A phenylalanine on a helix of the target, a Mesorhizobium histidine kinase (possibly a single domain of it), sits ringed by side chains of a 64-residue minibinder. All structures here are computed, and the effect of each mutation is inferred from a prediction rather than measured.

Target sequence: MPKTGDVVLISEQERDLLCALSYTHLACGQSAQSLALLRLAVSDNSQDVNLLRIFAYALIAEGLGDEALTILDRLDVLDDQQSSRVPLTLMRSHALLRARRMDEARAVFQSYVSLRSSTILLKQT

Starting binder: MVEGLTDAEAIAIIAEIEEKAERGEITDEDLRLFAAISTARGPRLLDRLISITPEERRRRLARQ

Backbone model:
Amino acid sequence: MPKTGDVVLISEQERDLLCALSYTHLACGQSAQSLALLRLAVSDNSQDVNLLRIFAYALIAEGLGDEALTILDRLDVLDDQQSSRVPLTLMRSHALLRARRMDEARAVFQSYVSLRSSTILLKQT
Amino acid sequence: MVEGLTDAEAIAIIAEIEEKAERGEITDEDLRLFAAISTARGPRLLDRLISITPEERRRRLARQ
Repeated sequence: MPKTGDVVLISEQERDLLCALSYTHLACGQSAQSLALLRLAVSDNSQDVNLLRIFAYALIAEGLGDEALTILDRLDVLDDQQSSRVPLTLMRSHALLRARRMDEARAVFQSYVSLRSSTILLKQT
Repeated sequence: MVEGLTDAEAIAIIAEIEEKAERGEITDEDLRLFAAISTARGPRLLDRLISITPEERRRRLARQ
């Protein structure tokens, strides 16, 4: 039987379903409903990068910028994919905007644009 | 305001804001508009600009 410290209270299949349903809610503009499901699926110790990305997105859409920044900090450690650098930078800019940190949001947005332009140029070479 | 945009109109506005940013001309209103379009239109636009790994999600679902 699982113990209290075991974070497998939901199965991988149940997590994948919650992730897909949360994504569908976001696609329909239902960010509050998405966030409610994600709070059921995400634990403080979650290591699921895809789930954390959707969670950060839902937090941003709901205007919870400071909480989204906390999740993005975890993603910076956990997500080592080069393809994630551009989208995570954009999400950080949006989270800073929601946290009313406009000057920082603008600076990070500039970084996003520079990274995206460099990625497109490298692909063309 | 952003609810009335087609996908093509939204992408064009986002591209214009990115060009302004490349010239150092972005305003606070531009950034607010970009963020509003990005979050209101959901993951579909996000999938073009931000990697939520749909391939990994499909792989997990296929193992059921």

That phenylalanine is target F109, and the binder's first two helices and the loop between them close around it. Helix 2 continues past target M102, H94 and R98, and helix 3 meets target Y23, Y57 and P87. Each mutant is made from, and compared with, the parent sequence, meaning the best design so far.

The first mutant pairs A35D with L46M. Binder A35, in helix 2, rests against target H94, and L46, in helix 3, against target Y57. Our model estimates that the pair diminishes binding, so it is dropped. D35 hydrogen bonds to target H94, touches L97 and forms a salt bridge with R98, while M46 reaches target Y23 as well as Y57. However, binder S38 loses its hydrogen bonds to target Y57 and H94. The aspartate may disturb that polar network, though the methionine could be responsible too.

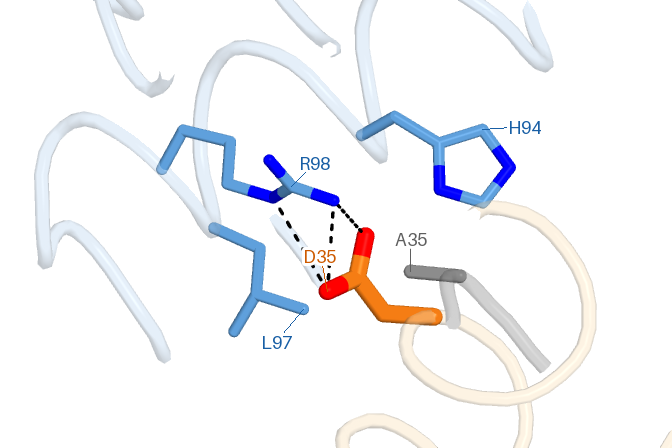
A35D beside target H94, L97 and R98, with the old side chain in gray, the new one in orange and target residues in blue. Throughout, dashed lines are the polar contacts of just the one model drawn; a bond that most other predictions lack is treated as absent in the text.

G42L changes the loop glycine between helices 2 and 3, which makes a backbone hydrogen bond with target Y57. Per the run, it appears to compromise predicted binding. The leucine finds no lasting contact, and binder positions 42 and 38 both lose their bonds to target Y57. Glycine allows backbone angles that other residues resist, and this turn probably needs them.

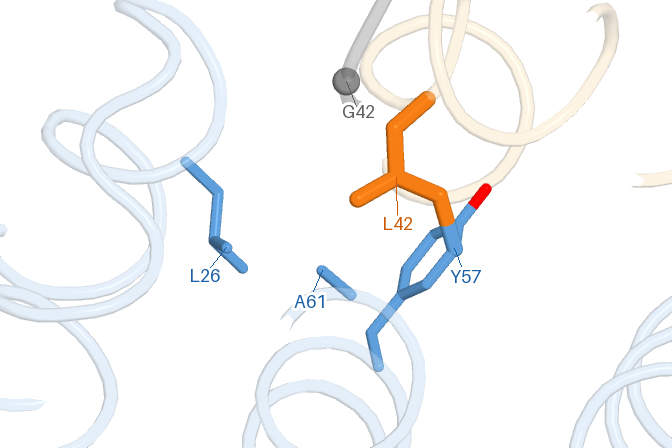
G42L with target L26, Y57 and A61.

S51A removes a hydroxyl from helix 3, where the serine only grazes target R53. The modelled interface is plausibly as stable as before, and the parent sequence stays. The alanine brushes target K123, and binder D47 gains a salt bridge with target R53. So marginal a hydroxyl probably contributes little.

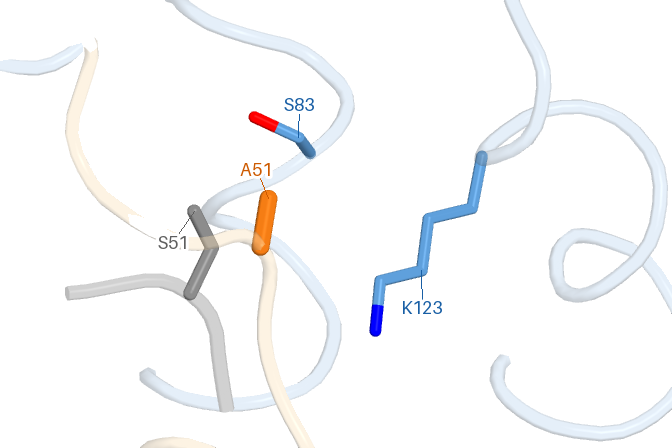
S51A near target S83 and K123, with the old binder laid onto the new pose.

T53D places a negative charge in the loop after helix 3, where the threonine has no consistent target contact. In our computational screen, it is predicted to leave binding unchanged and is not kept. The aspartate skims target I120 and Q124, while binder L46 slips off target Y57. The charge likely remains in water, where it costs and earns little.

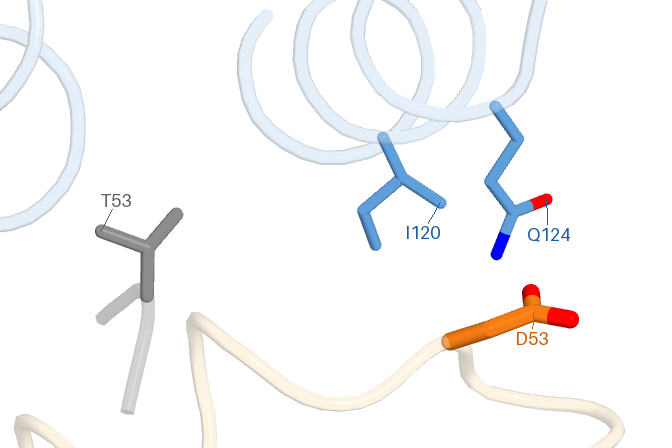
T53D near target I120 and Q124, with the old binder overlaid on the new pose.

A15L enlarges a helix 1 alanine that has no regular partner on the target. Here the mutation raises predicted binding, and it joins the parent sequence. The leucine only brushes target R116, but the whole binder shifts. Binder E18 now lies against target F109 and V113, and binder I26 against target Q110, while hydrogen bonds to target Q110, H94 and R98 disappear. The gain may come from this reseating more than from the leucine's own contact.

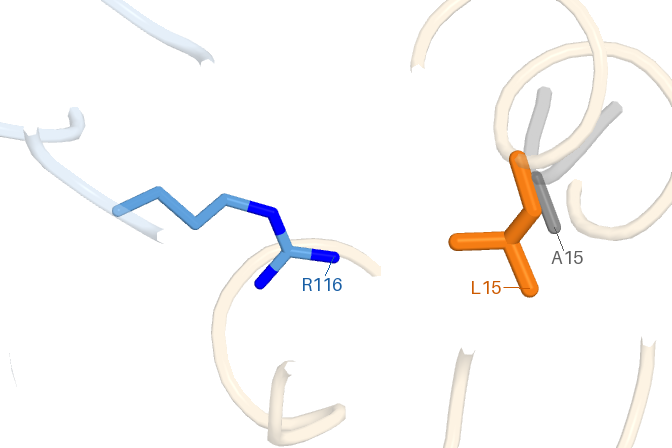
A15L with target R116.

G42I puts a branched side chain on the loop glycine, whose backbone bond to target Y57 persists in the shifted pose. Our model estimates that it diminishes binding. The isoleucine loses that bond and makes only glancing contact with target A27. Binder S38 regains target H94, but distant contacts with target F109, Q110 and M102 are lost. As with leucine, the turn seems to accommodate bulk poorly, so glycine stays.

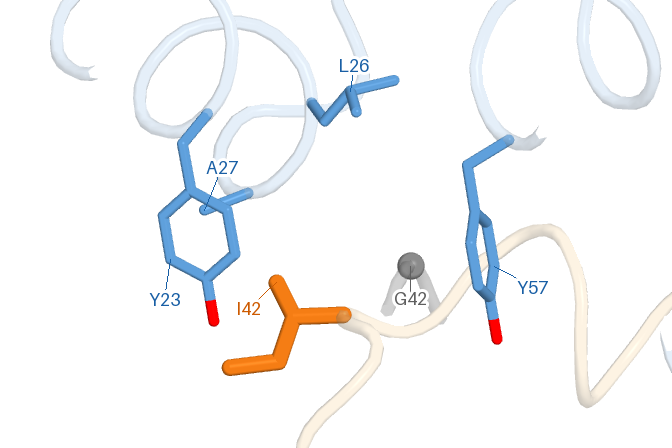
G42I with target Y23, L26, A27 and Y57.

P43E replaces the proline that starts helix 3 and nestles among target Y23, L26 and Y57. Per the run, the mutation appears to compromise modelled binding, and it is discarded. Of those partners, the glutamate keeps only Y57. A compact, nonpolar ring probably suits this aromatic and aliphatic patch better than a flexible, charged chain.

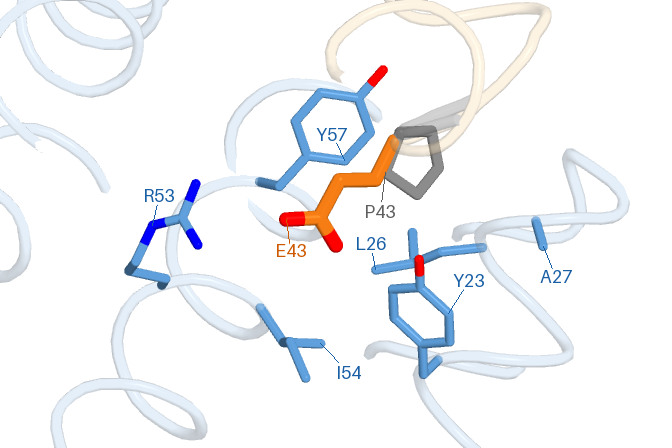
P43E among target residues including Y23, L26 and Y57.

I17A trims a helix 1 isoleucine that leans on target F109. The computed interface is plausibly less stable, so isoleucine is retained. Alanine scarcely reaches the ring, and binder E18 also loses touch with it. Hydrogen bonds to target H94 and R98 return, but apparently cannot make up for the missing hydrophobic bulk.

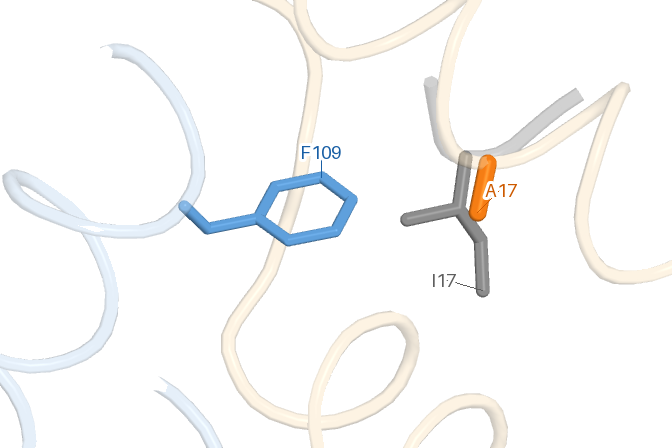
I17A with target F109.

E18Y alters a helix 1 glutamate that lies along target F109, Y112 and V113, hydrogen bonds to Y112 and forms a salt bridge with R116. Our screen predicts unchanged binding, and the parent sequence stands. The tyrosine rests against target Y112 and R116 and hydrogen bonds to both. Helix 2 gains contacts, while binder E22 lets go of target V113 and S117. These trades seem to cancel, suggesting that a long polar side chain can substitute for the charge.

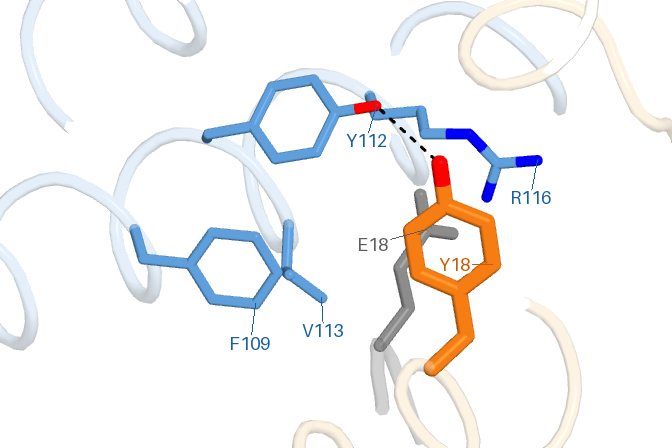
E18Y with target F109, Y112, V113 and R116.

R44V and I52Y come together. Binder R44, in helix 3, lies against target Y23, and I52, in the following loop, makes a backbone hydrogen bond with target R116. Here the pair lowers expected binding and is set aside. Valine still meets target Y23, whereas the tyrosine loses the backbone bond and only skims target I120. Binder E18 also parts from target F109 and V113. A displaced loop is a possible cause, but the two mutations cannot be separated.

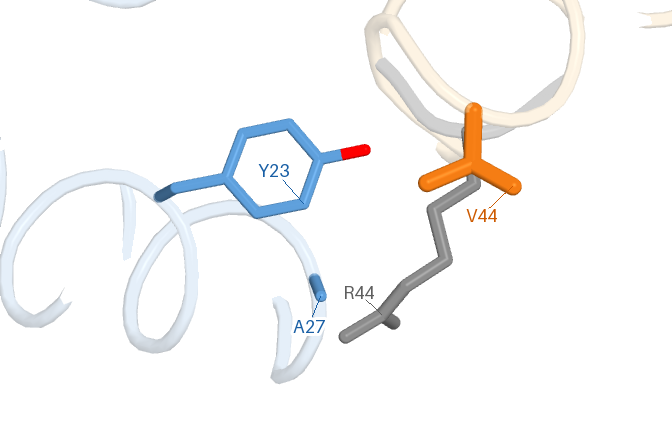
R44V with target Y23 and A27.

R32D reverses the charge of a helix 2 arginine that lies over target M102. Our model estimates that it diminishes binding, so arginine remains. The aspartate hardly reaches the methionine, although binder L31 picks up target L97. Arginine's long aliphatic stem can cover a nonpolar surface, which a short carboxylate likely cannot do.

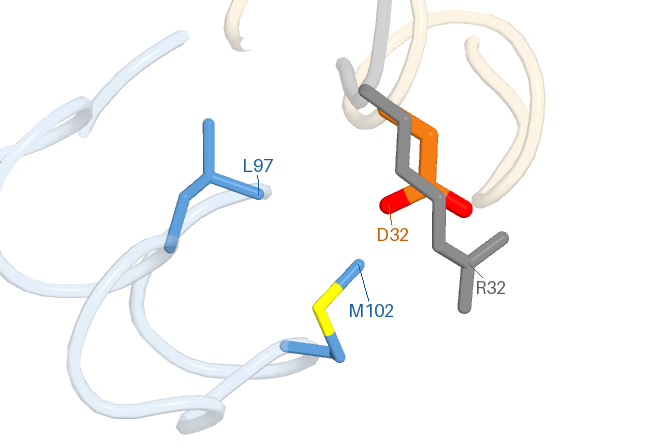
R32D with target L97 and M102.

F34W enlarges the helix 2 ring seated among target L90, H94 and F109. Per the run, the predicted effect appears neutral, and the mutation is not carried forward. Tryptophan keeps the same partners, while binder R44 loses target Y23. The pocket seems to accept a larger aromatic group without rewarding it.

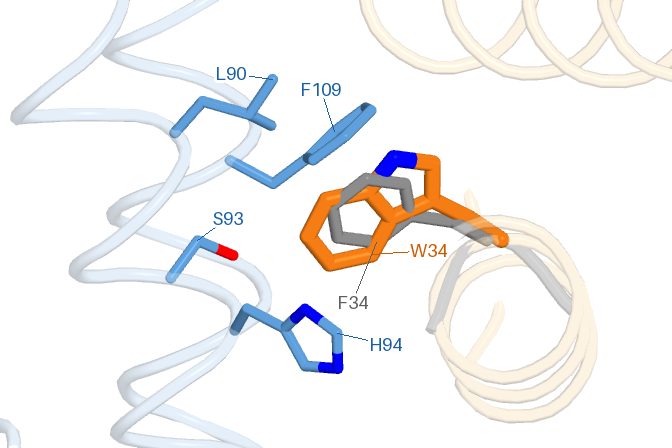
F34W with target L90, S93, H94 and F109.

I17M swaps the isoleucine against target F109 for an unbranched side chain of similar size. The modelled interface is plausibly as stable as before, leaving the parent sequence unchanged. Methionine touches the ring only lightly, and binder T39 regains its hydrogen bond to target R98. Alanine shows both features yet fares worse, so these contacts do not explain the difference. Hydrophobic volume may also matter for supporting neighboring binder residues.

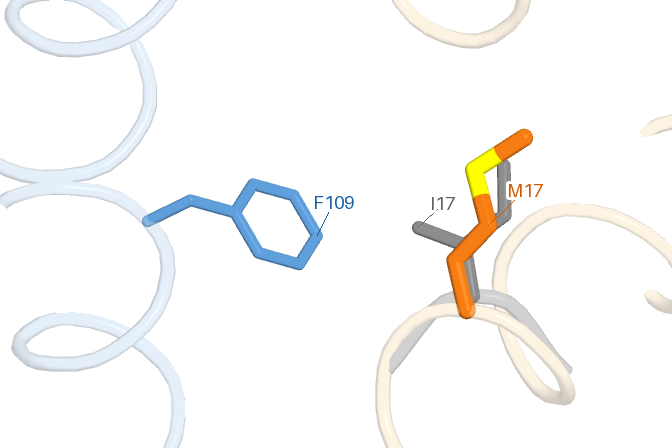
I17M with target F109.

I50Y and I52D change two isoleucines that each make a backbone hydrogen bond with target R116. I50, in helix 3, also touches target V86 and P87. In our computational screen, the pair is predicted to weaken binding and is dropped. Y50 settles against target P87 and L90, D52 merely grazes target R116, and both backbone bonds vanish. Their loss may explain the result, though neither mutation can be blamed alone. Placing an acid near an arginine does not guarantee a salt bridge.

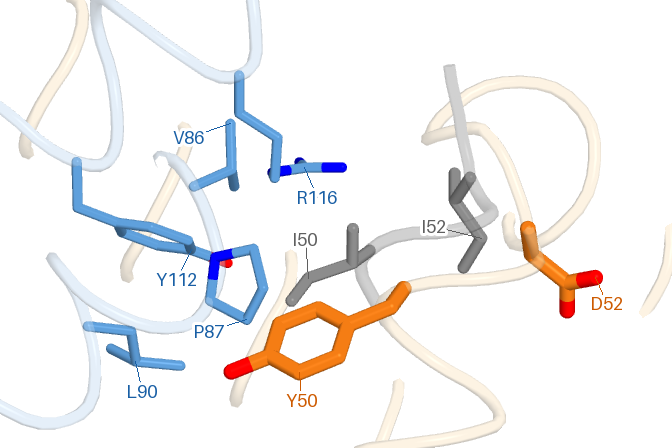
I50Y and I52D with target V86, P87, L90, Y112 and R116.

A21S is combined with R41K. Binder A21, in helix 1, touches target F109, while R41, in helix 2, has no persistent target contact. Here the pair raises predicted binding, and both mutations enter the parent sequence. Serine still touches target F109, and lysine, like arginine, finds no partner. The contacts do not explain the gain, and it cannot be assigned to either mutation.

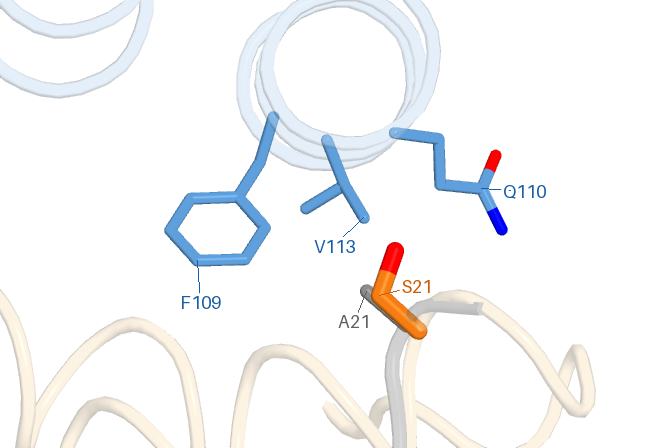
A21S with target F109, Q110 and V113.

L49Y changes a helix 3 leucine in loose contact with target L90, Y112 and R116. Our model estimates that it boosts binding, and the mutant becomes the parent sequence. The tyrosine presses against target Y112 and R116 and hydrogen bonds to Y112. Binder E18 gives up target F109 and Y112 and lies along R116, keeping its salt bridge. A ring tipped with a hydroxyl probably fills this partly polar space better than leucine does.

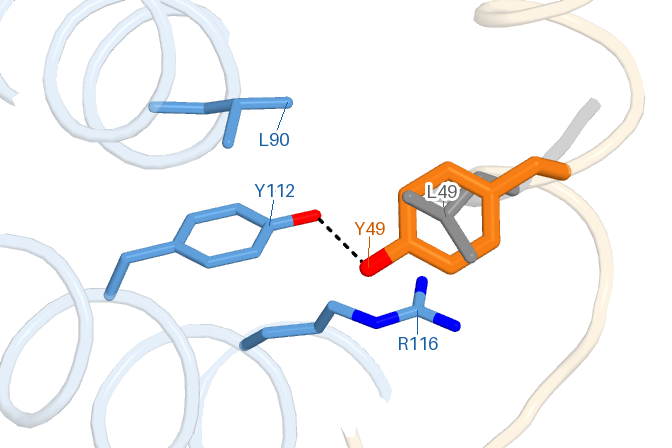
L49Y with target L90, Y112 and R116.

E18D and F34Y are made together. Binder E18 touches target V113 and pairs with R116, and binder F34 sits among target L90, H94 and F109. Per the run, the pair appears to compromise predicted binding severely, and it is rejected. The shorter aspartate loses the salt bridge. Y34 leaves target H94 and hydrogen bonds to target Y112, which binder Y49 no longer contacts, and binder R57 comes close to the like charge of target R116. Shortening the acid, adding a competing hydroxyl, or both may unravel this network.

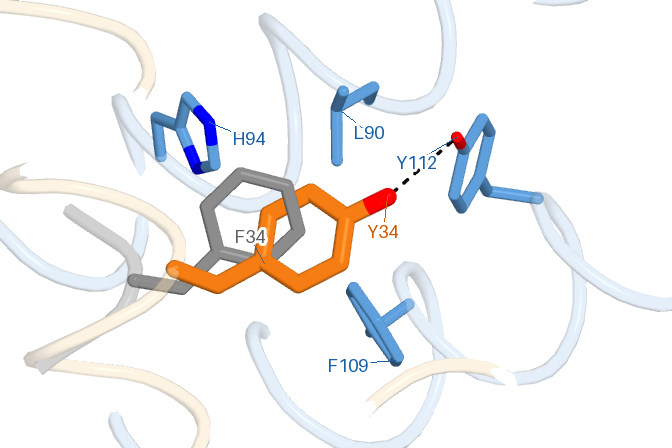
F34Y with target L90, H94, F109 and Y112.

The best design overall carries A15L, A21S, R41K and L49Y. It is predicted to bind far better than the starting binder, and its interface is modelled with confidence.

Final binder: MVEGLTDAEAIAIILEIEEKSERGEITDEDLRLFAAISTAKGPRLLDRYISITPEERRRRLARQ

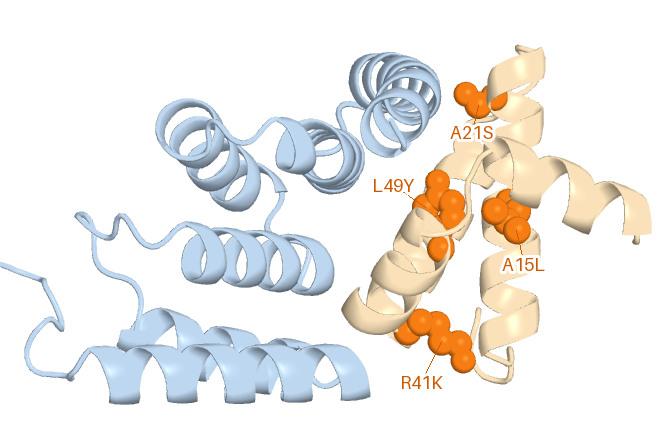
The final complex, with the target in pale blue, the binder in pale orange and side chains that differ from the start as orange spheres.

The predictions favor a largely hydrophobic collar around target F109, built from binder positions 17, 21, 26, 31 and 34. Position 17 does best with the bulk of isoleucine or methionine, and 34 accepts phenylalanine or tryptophan. At target Y112 and R116, they favor tyrosine at binder position 49, a long hydrogen-bonding residue such as glutamate or tyrosine at 18, and intact backbone bonds at 50 and 52. Near target Y57 and Y23, the binder's turn prefers glycine at 42 and proline at 43, and over target M102, arginine is preferred to aspartate at 32. Leucine at 15 and the S21 and K41 pair are also favored, though they add little direct contact.

The changes to avoid, by these predictions, are bulk at binder position 42, acids at 32 or 43, and trimming 17 to alanine. A35D with L46M, R44V with I52Y, I50Y with I52D and above all E18D with F34Y are disfavored as pairs, with each mutation's share unknown.